Point mutations in an antibody Fv designed against a FeoA-like domain

An arginine projects from a strand of the target, a ferrous iron transporter FeoA-like domain-containing protein from unclassified Chloroflexota, and meets glutamates of the starting antibody Fv. The site also includes a loop aspartate, a small nonpolar patch, and a stretch rich in tyrosine and histidine. All structures and binding effects described here are computed estimates that have not been tested by experiment.

Target sequence: MQSLPVIPLADLKSGESATISALKAGRNINARLSTLGFTPGVMIYMTHNYGHGPIVVTVRDTRIALGRGEAQTILVTREKE

Starting design: VH: EVKLEESGGGLVQPGGSMKLSCAASGFDFSKYEMDWVRQSPEKGLEWVAEIYRPFGKLAIHYAESVKGRFTVSRDDSKSSVYLQMNSLRAEDTGIYYCSGDLFEYWGQGTLVTVSA VL: QVVLTQSPGIMSASPGEKVTITCSASSSVMAIYWFQQKPGTSPKLWIYSTSTLMSGVPARFRGSGSGTSYSLTISRMEAEDAATYYCQQNYLRPQTFGGGTKLEIK

Here is the predicted structure of the unmutated complex.
Amino acid sequence: MQSLPVIPLADLKSGESATISALKAGRNINARLSTLGFTPGVMIYMTHNYGHGPIVVTVRDTRIALGRGEAQTILVTREKE
Amino acid sequence: EVKLEESGGGLVQPGGSMKLSCAASGFDFSKYEMDWVRQSPEKGLEWVAEIYRPFGKLAIHYAESVKGRFTVSRDDSKSSVYLQMNSLRAEDTGIYYCSGDLFEYWGQGTLVTVSA
Amino acid sequence: QVVLTQSPGIMSASPGEKVTITCSASSSVMAIYWFQQKPGTSPKLWIYSTSTLMSGVPARFRGSGSGTSYSLTISRMEAEDAATYYCQQNYLRPQTFGGGTKLEIK
């Protein structure tokens, strides 16, 4: 096995693709993220991560901005390079 | 350092065709979203197309004004993006920019003039 | 599509004046990007995700707003700030730009 290790979405670099493994925030935050489309198994493309400030991802062909704190609570498995 | 350089612009008659190229250097081209943006005095800045590669497969979107007439493509082995423009109209006149990493990087632009 | 309306279209400011440029969206967007463009050059990303300055952008610049109402502020105008500023949304397709605000130095 193996797939690459699970990492926070905040660590995904611009141009990389990943799949959501889990949400590790509290109940209210997880519910909001799920409403925005962040649920396990969903495919994500990192559209913009400049290393600081908010990130921008593409999920189901839709762009979504996230604060870095939120991005830390979304765990992903990176696509192999 | 990152560098984008557009080429292929010039004068063309209405109904004609033209292919623009954008050569990239200084970054891993295959990872980033690339966009074409054009600029004219009458319409200002206008997004034309985007191309990126989620999960290794191309994803491409066009502005409605160019859909069916323009085709964007990329050749990662040559670090290049292309814009094939067909059935050109006077309103397509402008400076065409290649941009990368969600508009972080821009080329110098290449002028396209569509005039009889 | 989301229409971005910038105001004013053109303005002048003396050195040291506070400058505010606005960008109004026809429907709510998640954030706005700002570009600076000087004559004869390509646009330059200046502020992204509403309020985050790009590296090398002077601290006198500030971006703010939410929903449909956004602004770029220069706390004290300097001669080098004379340029055209564009707002952009790139979250909803088609991606759209504002009409620009030409900022001149008096």

Numbering runs sequentially along each chain and follows no antibody scheme. Binder residues are marked VH or VL, and unmarked residues belong to the target. Each step makes one mutation in the reference, the best design up to that point, and is judged against it.

Step 1 changes VH aspartate 28 to threonine in CDR-H1, where the aspartate makes no lasting contact with the target. When this mutation is modeled, the complex is stabilized, and the variant becomes the reference. The threonine also stays clear of the target, so the contacts do not explain the gain.

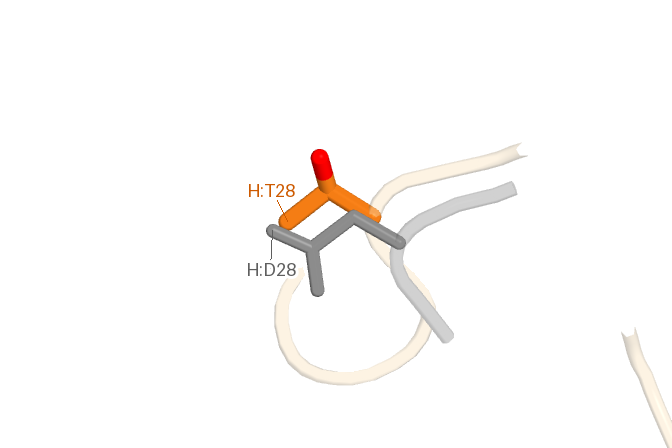
VH aspartate 28 to threonine, with the old side chain in gray and the new in orange; target residues, blue in the close-ups, are too distant to appear here. Dashes in these pictures mark polar contacts in a single prediction; the text counts only contacts that most of the models share.

Step 2 changes VL tyrosine 48 to valine. This framework tyrosine lies against His48 and Tyr50 and hydrogen bonds to the backbone of His52. Predicted binding is preserved in the mutant, and the reference stands. The valine touches only Tyr50, VL Tyr33 loses its hydrogen bond to His48, and VH Glu104 leaves Tyr50 to bond with His48. That new bond may offset the losses.

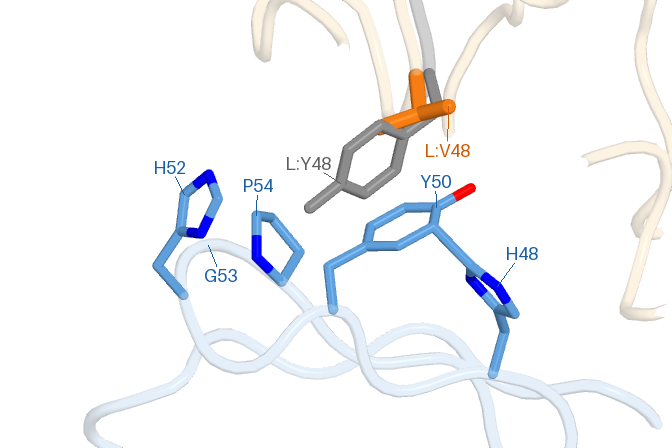
VL tyrosine 48 to valine, with target His48, Tyr50 and His52.

Step 3 changes VH phenylalanine 55 to tyrosine in CDR-H2. The phenylalanine rests on Ser17, Ala18, Met43 and Glu79 and has a backbone hydrogen bond with Ser17. The variant's computed grip on the target neither tightens nor loosens, and the mutation is not kept. Tyrosine retains these contacts and adds a hydrogen bond to the Ala18 backbone, which probably only repays the cost of taking the hydroxyl out of water.

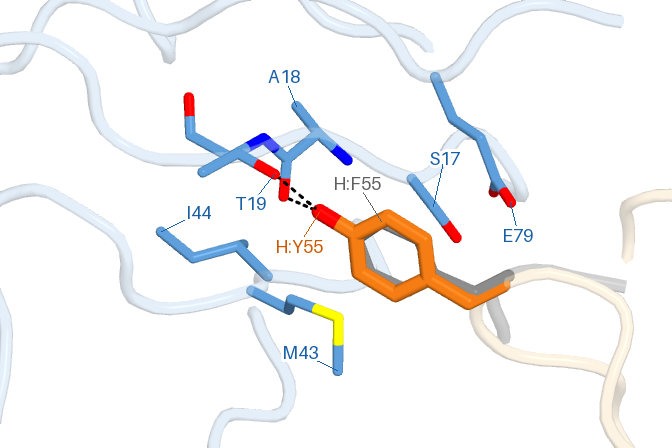
VH phenylalanine 55 to tyrosine, with target Ser17, Ala18, Met43 and Glu79.

Step 4 changes VL tyrosine 33 to phenylalanine in CDR-L1, where the tyrosine hydrogen bonds to His48. The modeled complex is about as stable as before, so the reference is retained. Phenylalanine cannot form that bond and only grazes Tyr50, which suggests that the hydroxyl contributes little on balance.

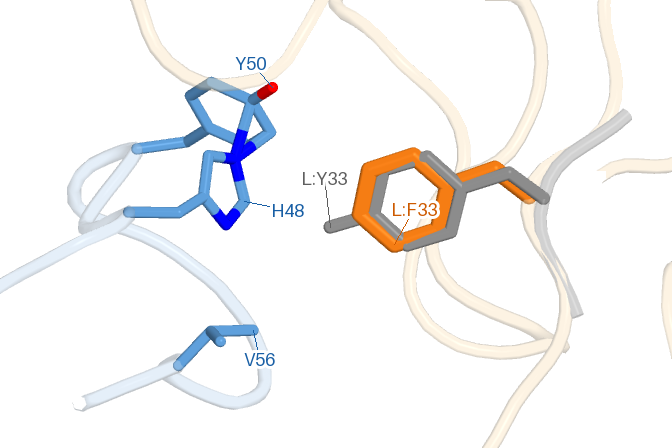
VL tyrosine 33 to phenylalanine, with target His48, Tyr50 and Val56.

Step 5 changes VH proline 54 to valine in CDR-H2, where the proline sits against Tyr45. The mutant's predicted binding is greatly diminished, and proline stays. The variant cannot be placed reliably on the target, so its contacts are unknown. Proline restricts the backbone, and it may hold the loop in a shape that presents both its own ring and the adjacent VH Phe55 to the target.

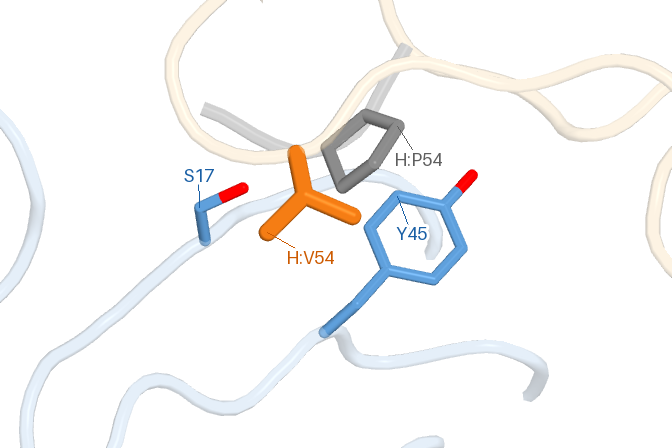
VH proline 54 to valine, with target Ser17 and Tyr45.

Step 6 changes VL arginine 93 to leucine in CDR-L3. The arginine forms a salt bridge with Asp61 and hydrogen bonds to its backbone, while lying near the like charge of Arg63. The variant's predicted grip loosens, and it is set aside. Leucine finds no steady partner. VH Tyr52 and VH His61 lose their bonds to Asp61, as VL Tyr33 does to His48, although VL Tyr48 gains one to the Pro54 backbone. The polar network around Asp61 appears to be worth more than relief from charge repulsion.

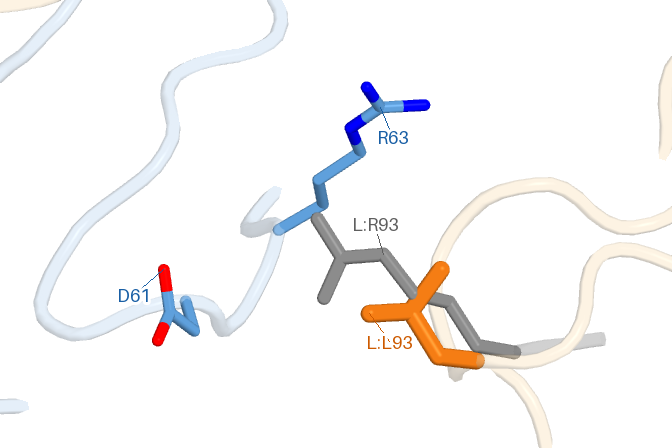
VL arginine 93 to leucine, with target Asp61 and Arg63.

Step 7 changes VH tyrosine 52 to valine in CDR-H2. The tyrosine lies against Tyr45 and Thr58 and hydrogen bonds to Asp61. When the mutation is modeled, the complex is strongly destabilized, and the reference stands. No dependable bound arrangement emerges for inspection. A short, branched side chain presumably can neither cover the strand surface nor reach the aspartate.

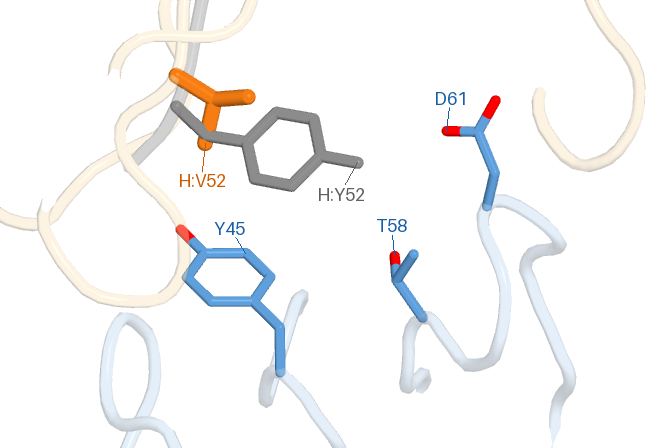
VH tyrosine 52 to valine, with target Tyr45, Thr58 and Asp61.

Step 8 changes VH glutamate 104 to tyrosine in CDR-H3, where the glutamate leans on Tyr50. Computed binding is preserved in the mutant, which is not carried forward. The new ring likewise leans on Tyr50 and gains no other partner, so this contact seems to require neither a charge nor an aromatic ring.

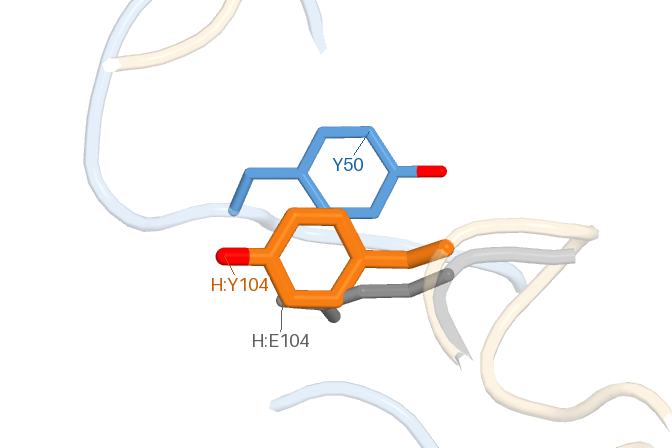
VH glutamate 104 to tyrosine, with target Tyr50.

Step 9 changes VL tyrosine 91 to leucine in CDR-L3. In the reference, the tyrosine covers the nonpolar side chains of Val56 and Ala65. The variant's predicted grip tightens, and it becomes the new reference. Leucine contacts Val56 and Arg63, while VL Tyr33 settles against His48 and VL Tyr48 against Gly53. The smaller aliphatic side chain may fit this patch better and let neighboring parts of VL approach the target.

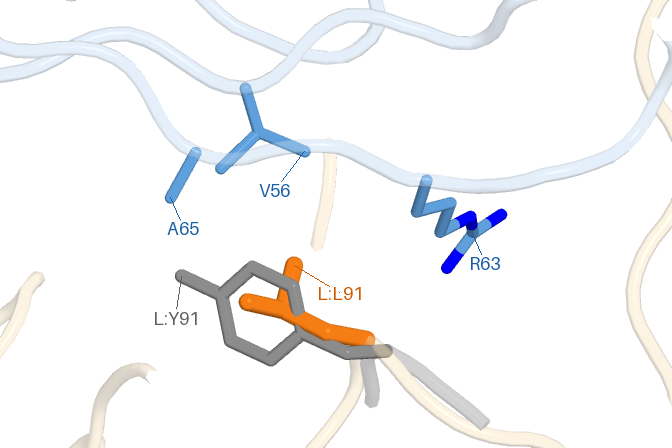
VL tyrosine 91 to leucine, with target Val56, Arg63 and Ala65.

Step 10 changes VH tyrosine 32 to threonine in CDR-H1, where the tyrosine rests on Ser14. With threonine in place, the modeled complex is destabilized, and the mutation is dropped. Threonine only brushes Tyr45, and VH Asp101 and VH Leu102 lose backbone hydrogen bonds with Tyr50. The hydrogen bond from VL Tyr48 also moves from the Gly53 backbone to that of His52. Besides touching the target, the VH Tyr32 ring may therefore brace CDR-H3.

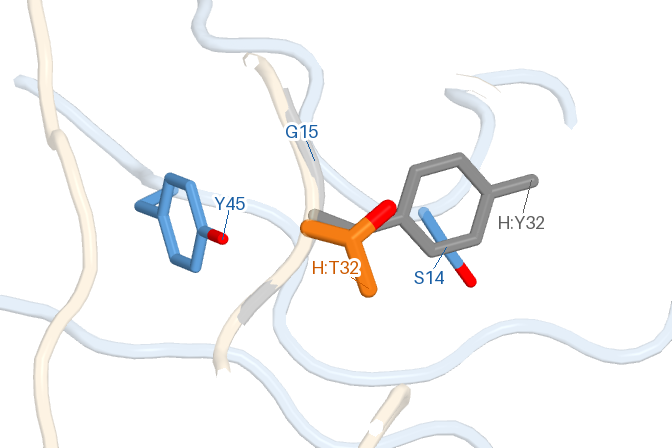
VH tyrosine 32 to threonine, with target Ser14, Gly15 and Tyr45.

Step 11 changes VL arginine 93 to serine. The arginine still engages the side chain and backbone of Asp61, close to Arg63. Predicted binding is sharply diminished in the mutant, and arginine stays. Serine makes no lasting contact, VH Tyr52 lets go of Thr58 and Asp61, and VH Glu33 loses its backbone hydrogen bond with Tyr45. New contacts elsewhere, including VH Phe55 on Tyr45 and VL Thr52 on Pro54, do not compensate. Together with the leucine result, this suggests that the position needs arginine's reach and positive charge.

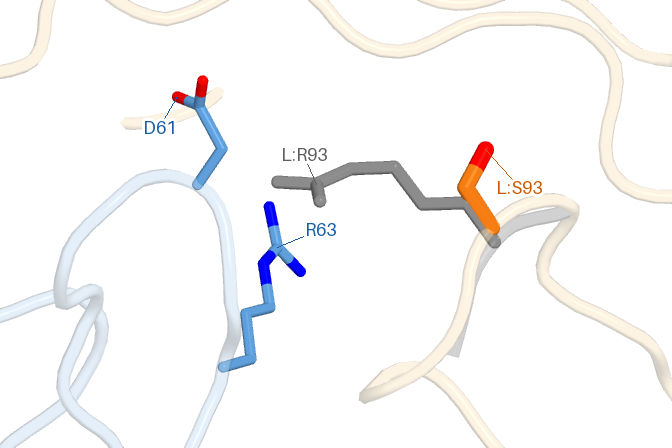
VL arginine 93 to serine, with target Asp61 and Arg63.

Step 12 changes VL tyrosine 33 to leucine. In the current reference, the tyrosine both presses against His48 and hydrogen bonds to it. The variant's computed grip loosens markedly, and the reference stands. Leucine has no steady contact with the target, VL Leu91 parts from Arg63, and VL Tyr48 leaves Gly53 to bond with the His52 backbone. Since phenylalanine is tolerated here, albeit in an earlier reference, the aromatic ring is probably the feature that matters.

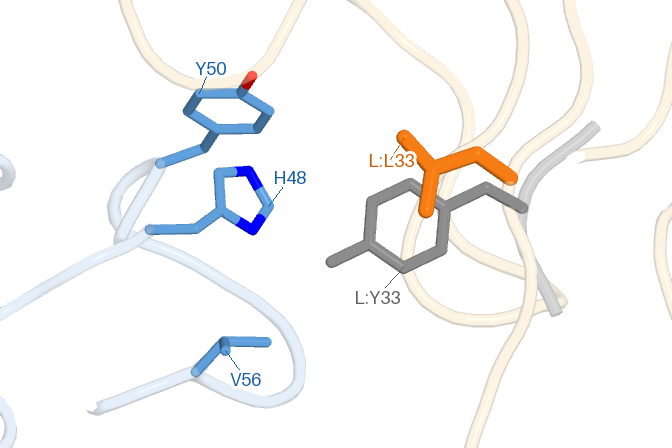
VL tyrosine 33 to leucine, with target His48, Tyr50 and Val56.

Step 13 changes VH lysine 31 to glutamate in CDR-H1. The lysine lies over Gly15 and has a backbone hydrogen bond with Tyr45. When this charge reversal is modeled, the complex is destabilized, and lysine is retained. Glutamate keeps those contacts but brings a negative charge close to Glu16, making repulsion a likely contributor.

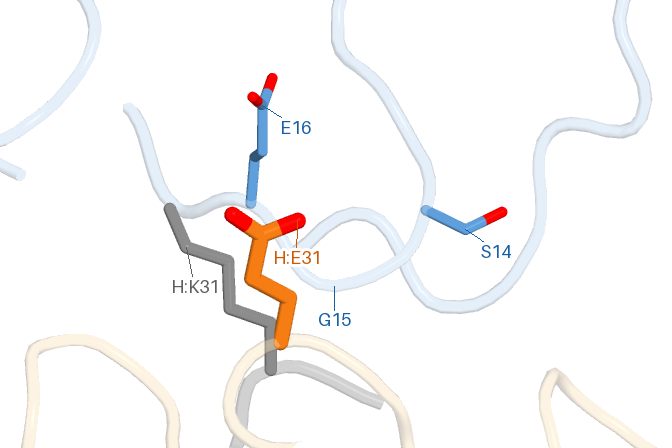
VH lysine 31 to glutamate, with target Ser14, Gly15 and Glu16.

Step 14 changes VH glutamate 33 to aspartate in CDR-H1. The glutamate forms a salt bridge with Arg63 and a backbone hydrogen bond with Tyr45. The mutant's expected binding is diminished, and it is not kept. Aspartate preserves both interactions, but VL Tyr33 no longer presses on His48, and VL Tyr48 trades Gly53 for a bond to the His52 backbone. Reaching Arg63 with a shorter side chain may shift the Fv at the expense of VL packing.

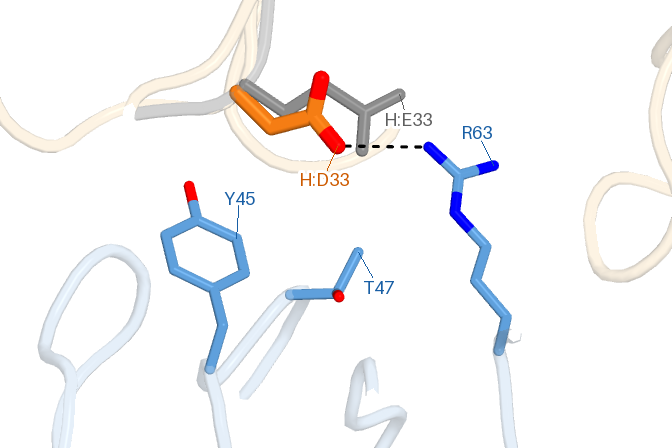
VH glutamate 33 to aspartate, with target Tyr45, Thr47 and Arg63.

Step 15 changes VH lysine 31 to tyrosine, again replacing the residue that contacts Gly15 and Tyr45. The variant's predicted grip loosens, and the reference is unchanged. Tyrosine maintains those contacts and also touches Glu81, while VL Thr52 meets Pro54, so lost contacts do not account for the result. Both replacements at VH position 31 remove a positive charge near Glu16 and Glu81, which may be their shared cost.

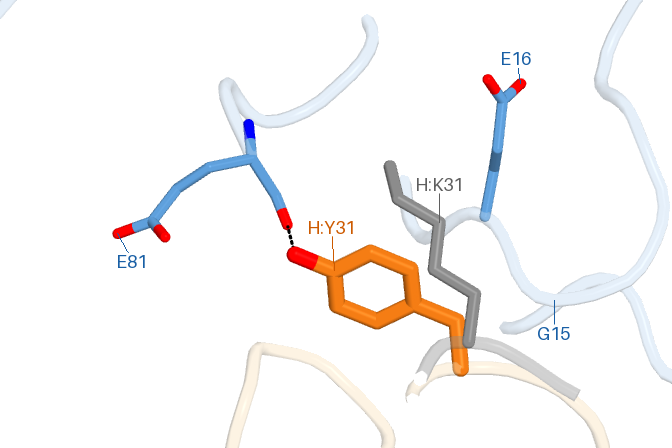
VH lysine 31 to tyrosine, with target Gly15, Glu16 and Glu81.

Step 16 changes VL tyrosine 48 to phenylalanine. The tyrosine now lies against His48, Tyr50 and Gly53 and hydrogen bonds to the Gly53 backbone. When the mutation is modeled, the complex is stabilized, and this variant becomes the reference. Phenylalanine gives up the bond and nestles among His48, Tyr50 and His52. The hydroxyl, whose partner varies between models, may cost more to bury than it returns. Valine's neutral result would then reflect shedding that cost along with a useful ring.

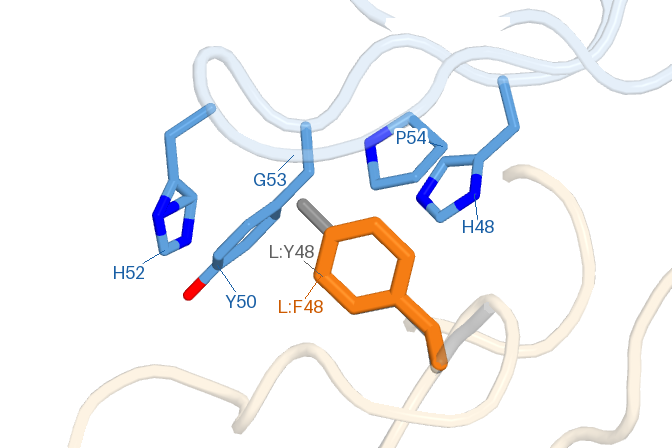
VL tyrosine 48 to phenylalanine, with target His48, Tyr50, His52 and Gly53.

Step 17 changes VL leucine 92 to glutamine in CDR-L3, where the leucine has no persistent target contact. Predicted binding is preserved in the mutant, and leucine stays. Glutamine does not engage the target either, consistent with a side chain that plays little part in the interface.

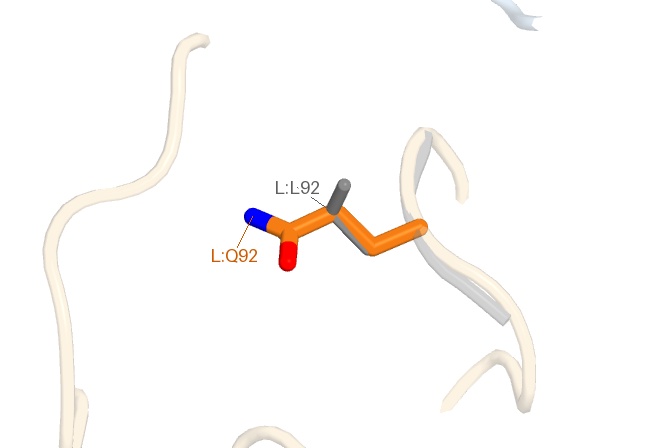
VL leucine 92 to glutamine, with no target residue near enough to be drawn.

Step 18 changes VL leucine 91 to glycine, removing the side chain that contacts Val56 and Arg63. The variant's computed grip loosens, and leucine is retained. Glycine scarcely reaches Arg63, and VH Leu102 loses contact with Val56, although VH Asp101 comes to rest on Tyr50. Leucine thus outperforms both a larger and a smaller residue, which suggests that this space suits a medium-sized nonpolar group.

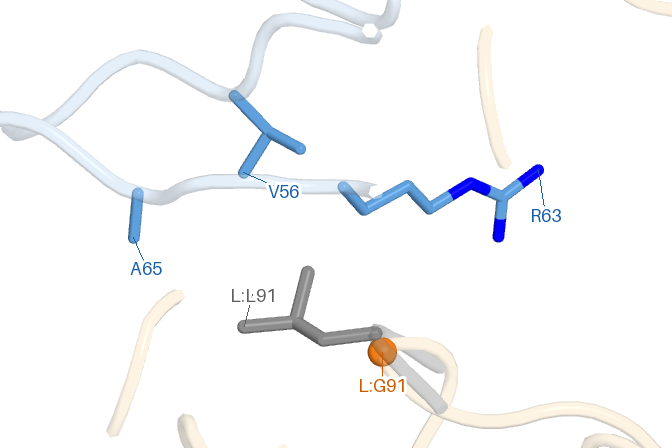
VL leucine 91 to glycine, with target Val56, Arg63 and Ala65.

The best design overall is the reference from step 16, which combines VH aspartate 28 to threonine, VL tyrosine 91 to leucine and VL tyrosine 48 to phenylalanine. It is predicted to bind far better than the starting design, and its interface is modeled with confidence.

Final design: VH: EVKLEESGGGLVQPGGSMKLSCAASGFTFSKYEMDWVRQSPEKGLEWVAEIYRPFGKLAIHYAESVKGRFTVSRDDSKSSVYLQMNSLRAEDTGIYYCSGDLFEYWGQGTLVTVSA VL: QVVLTQSPGIMSASPGEKVTITCSASSSVMAIYWFQQKPGTSPKLWIFSTSTLMSGVPARFRGSGSGTSYSLTISRMEAEDAATYYCQQNLLRPQTFGGGTKLEIK

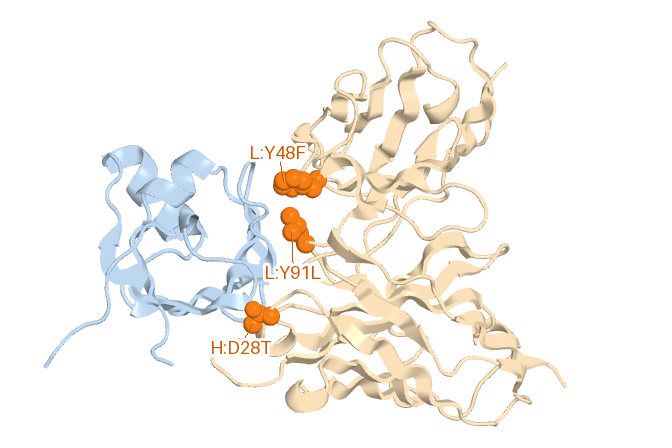
The whole final complex, with the target in pale blue, the binder in pale orange and the side chains that differ from the start as orange spheres.

Against this target, the predictions favor long, complementary charges around Asp61 and Arg63: arginine at VL 93 for the former, and glutamate over aspartate at VH 33 for the latter. They also favor lysine at VH 31, which forms a salt bridge with Glu81 in the final model. The surface around Tyr45 and Ser14 is best served, among the residues tried, by tyrosine at VH 52, proline at VH 54 and tyrosine at VH 32. The region from His48 to His52 favors aromatic rings, with tyrosine or phenylalanine at VL 33 and phenylalanine at VL 48, while Val56 favors a medium-sized aliphatic partner at VL 91. Threonine is preferred to aspartate at VH 28 for reasons the contacts do not reveal. VH Glu50, VH His61 and VH Leu102 also line the interface, but their requirements are untested.

The models tolerate tyrosine at VH 55 or VH 104 and glutamine at VL 92 without rewarding them, and an added hydrogen bond or contact is no assurance of stronger predicted binding. They disfavor an acidic residue beside Glu16, a small residue at VH 32 and an empty space at VL 91. The changes they penalize most are replacing VH Pro54 with valine, shortening VL Arg93 to serine, and exchanging the rings of VH Tyr52 or VL Tyr33 for aliphatic side chains.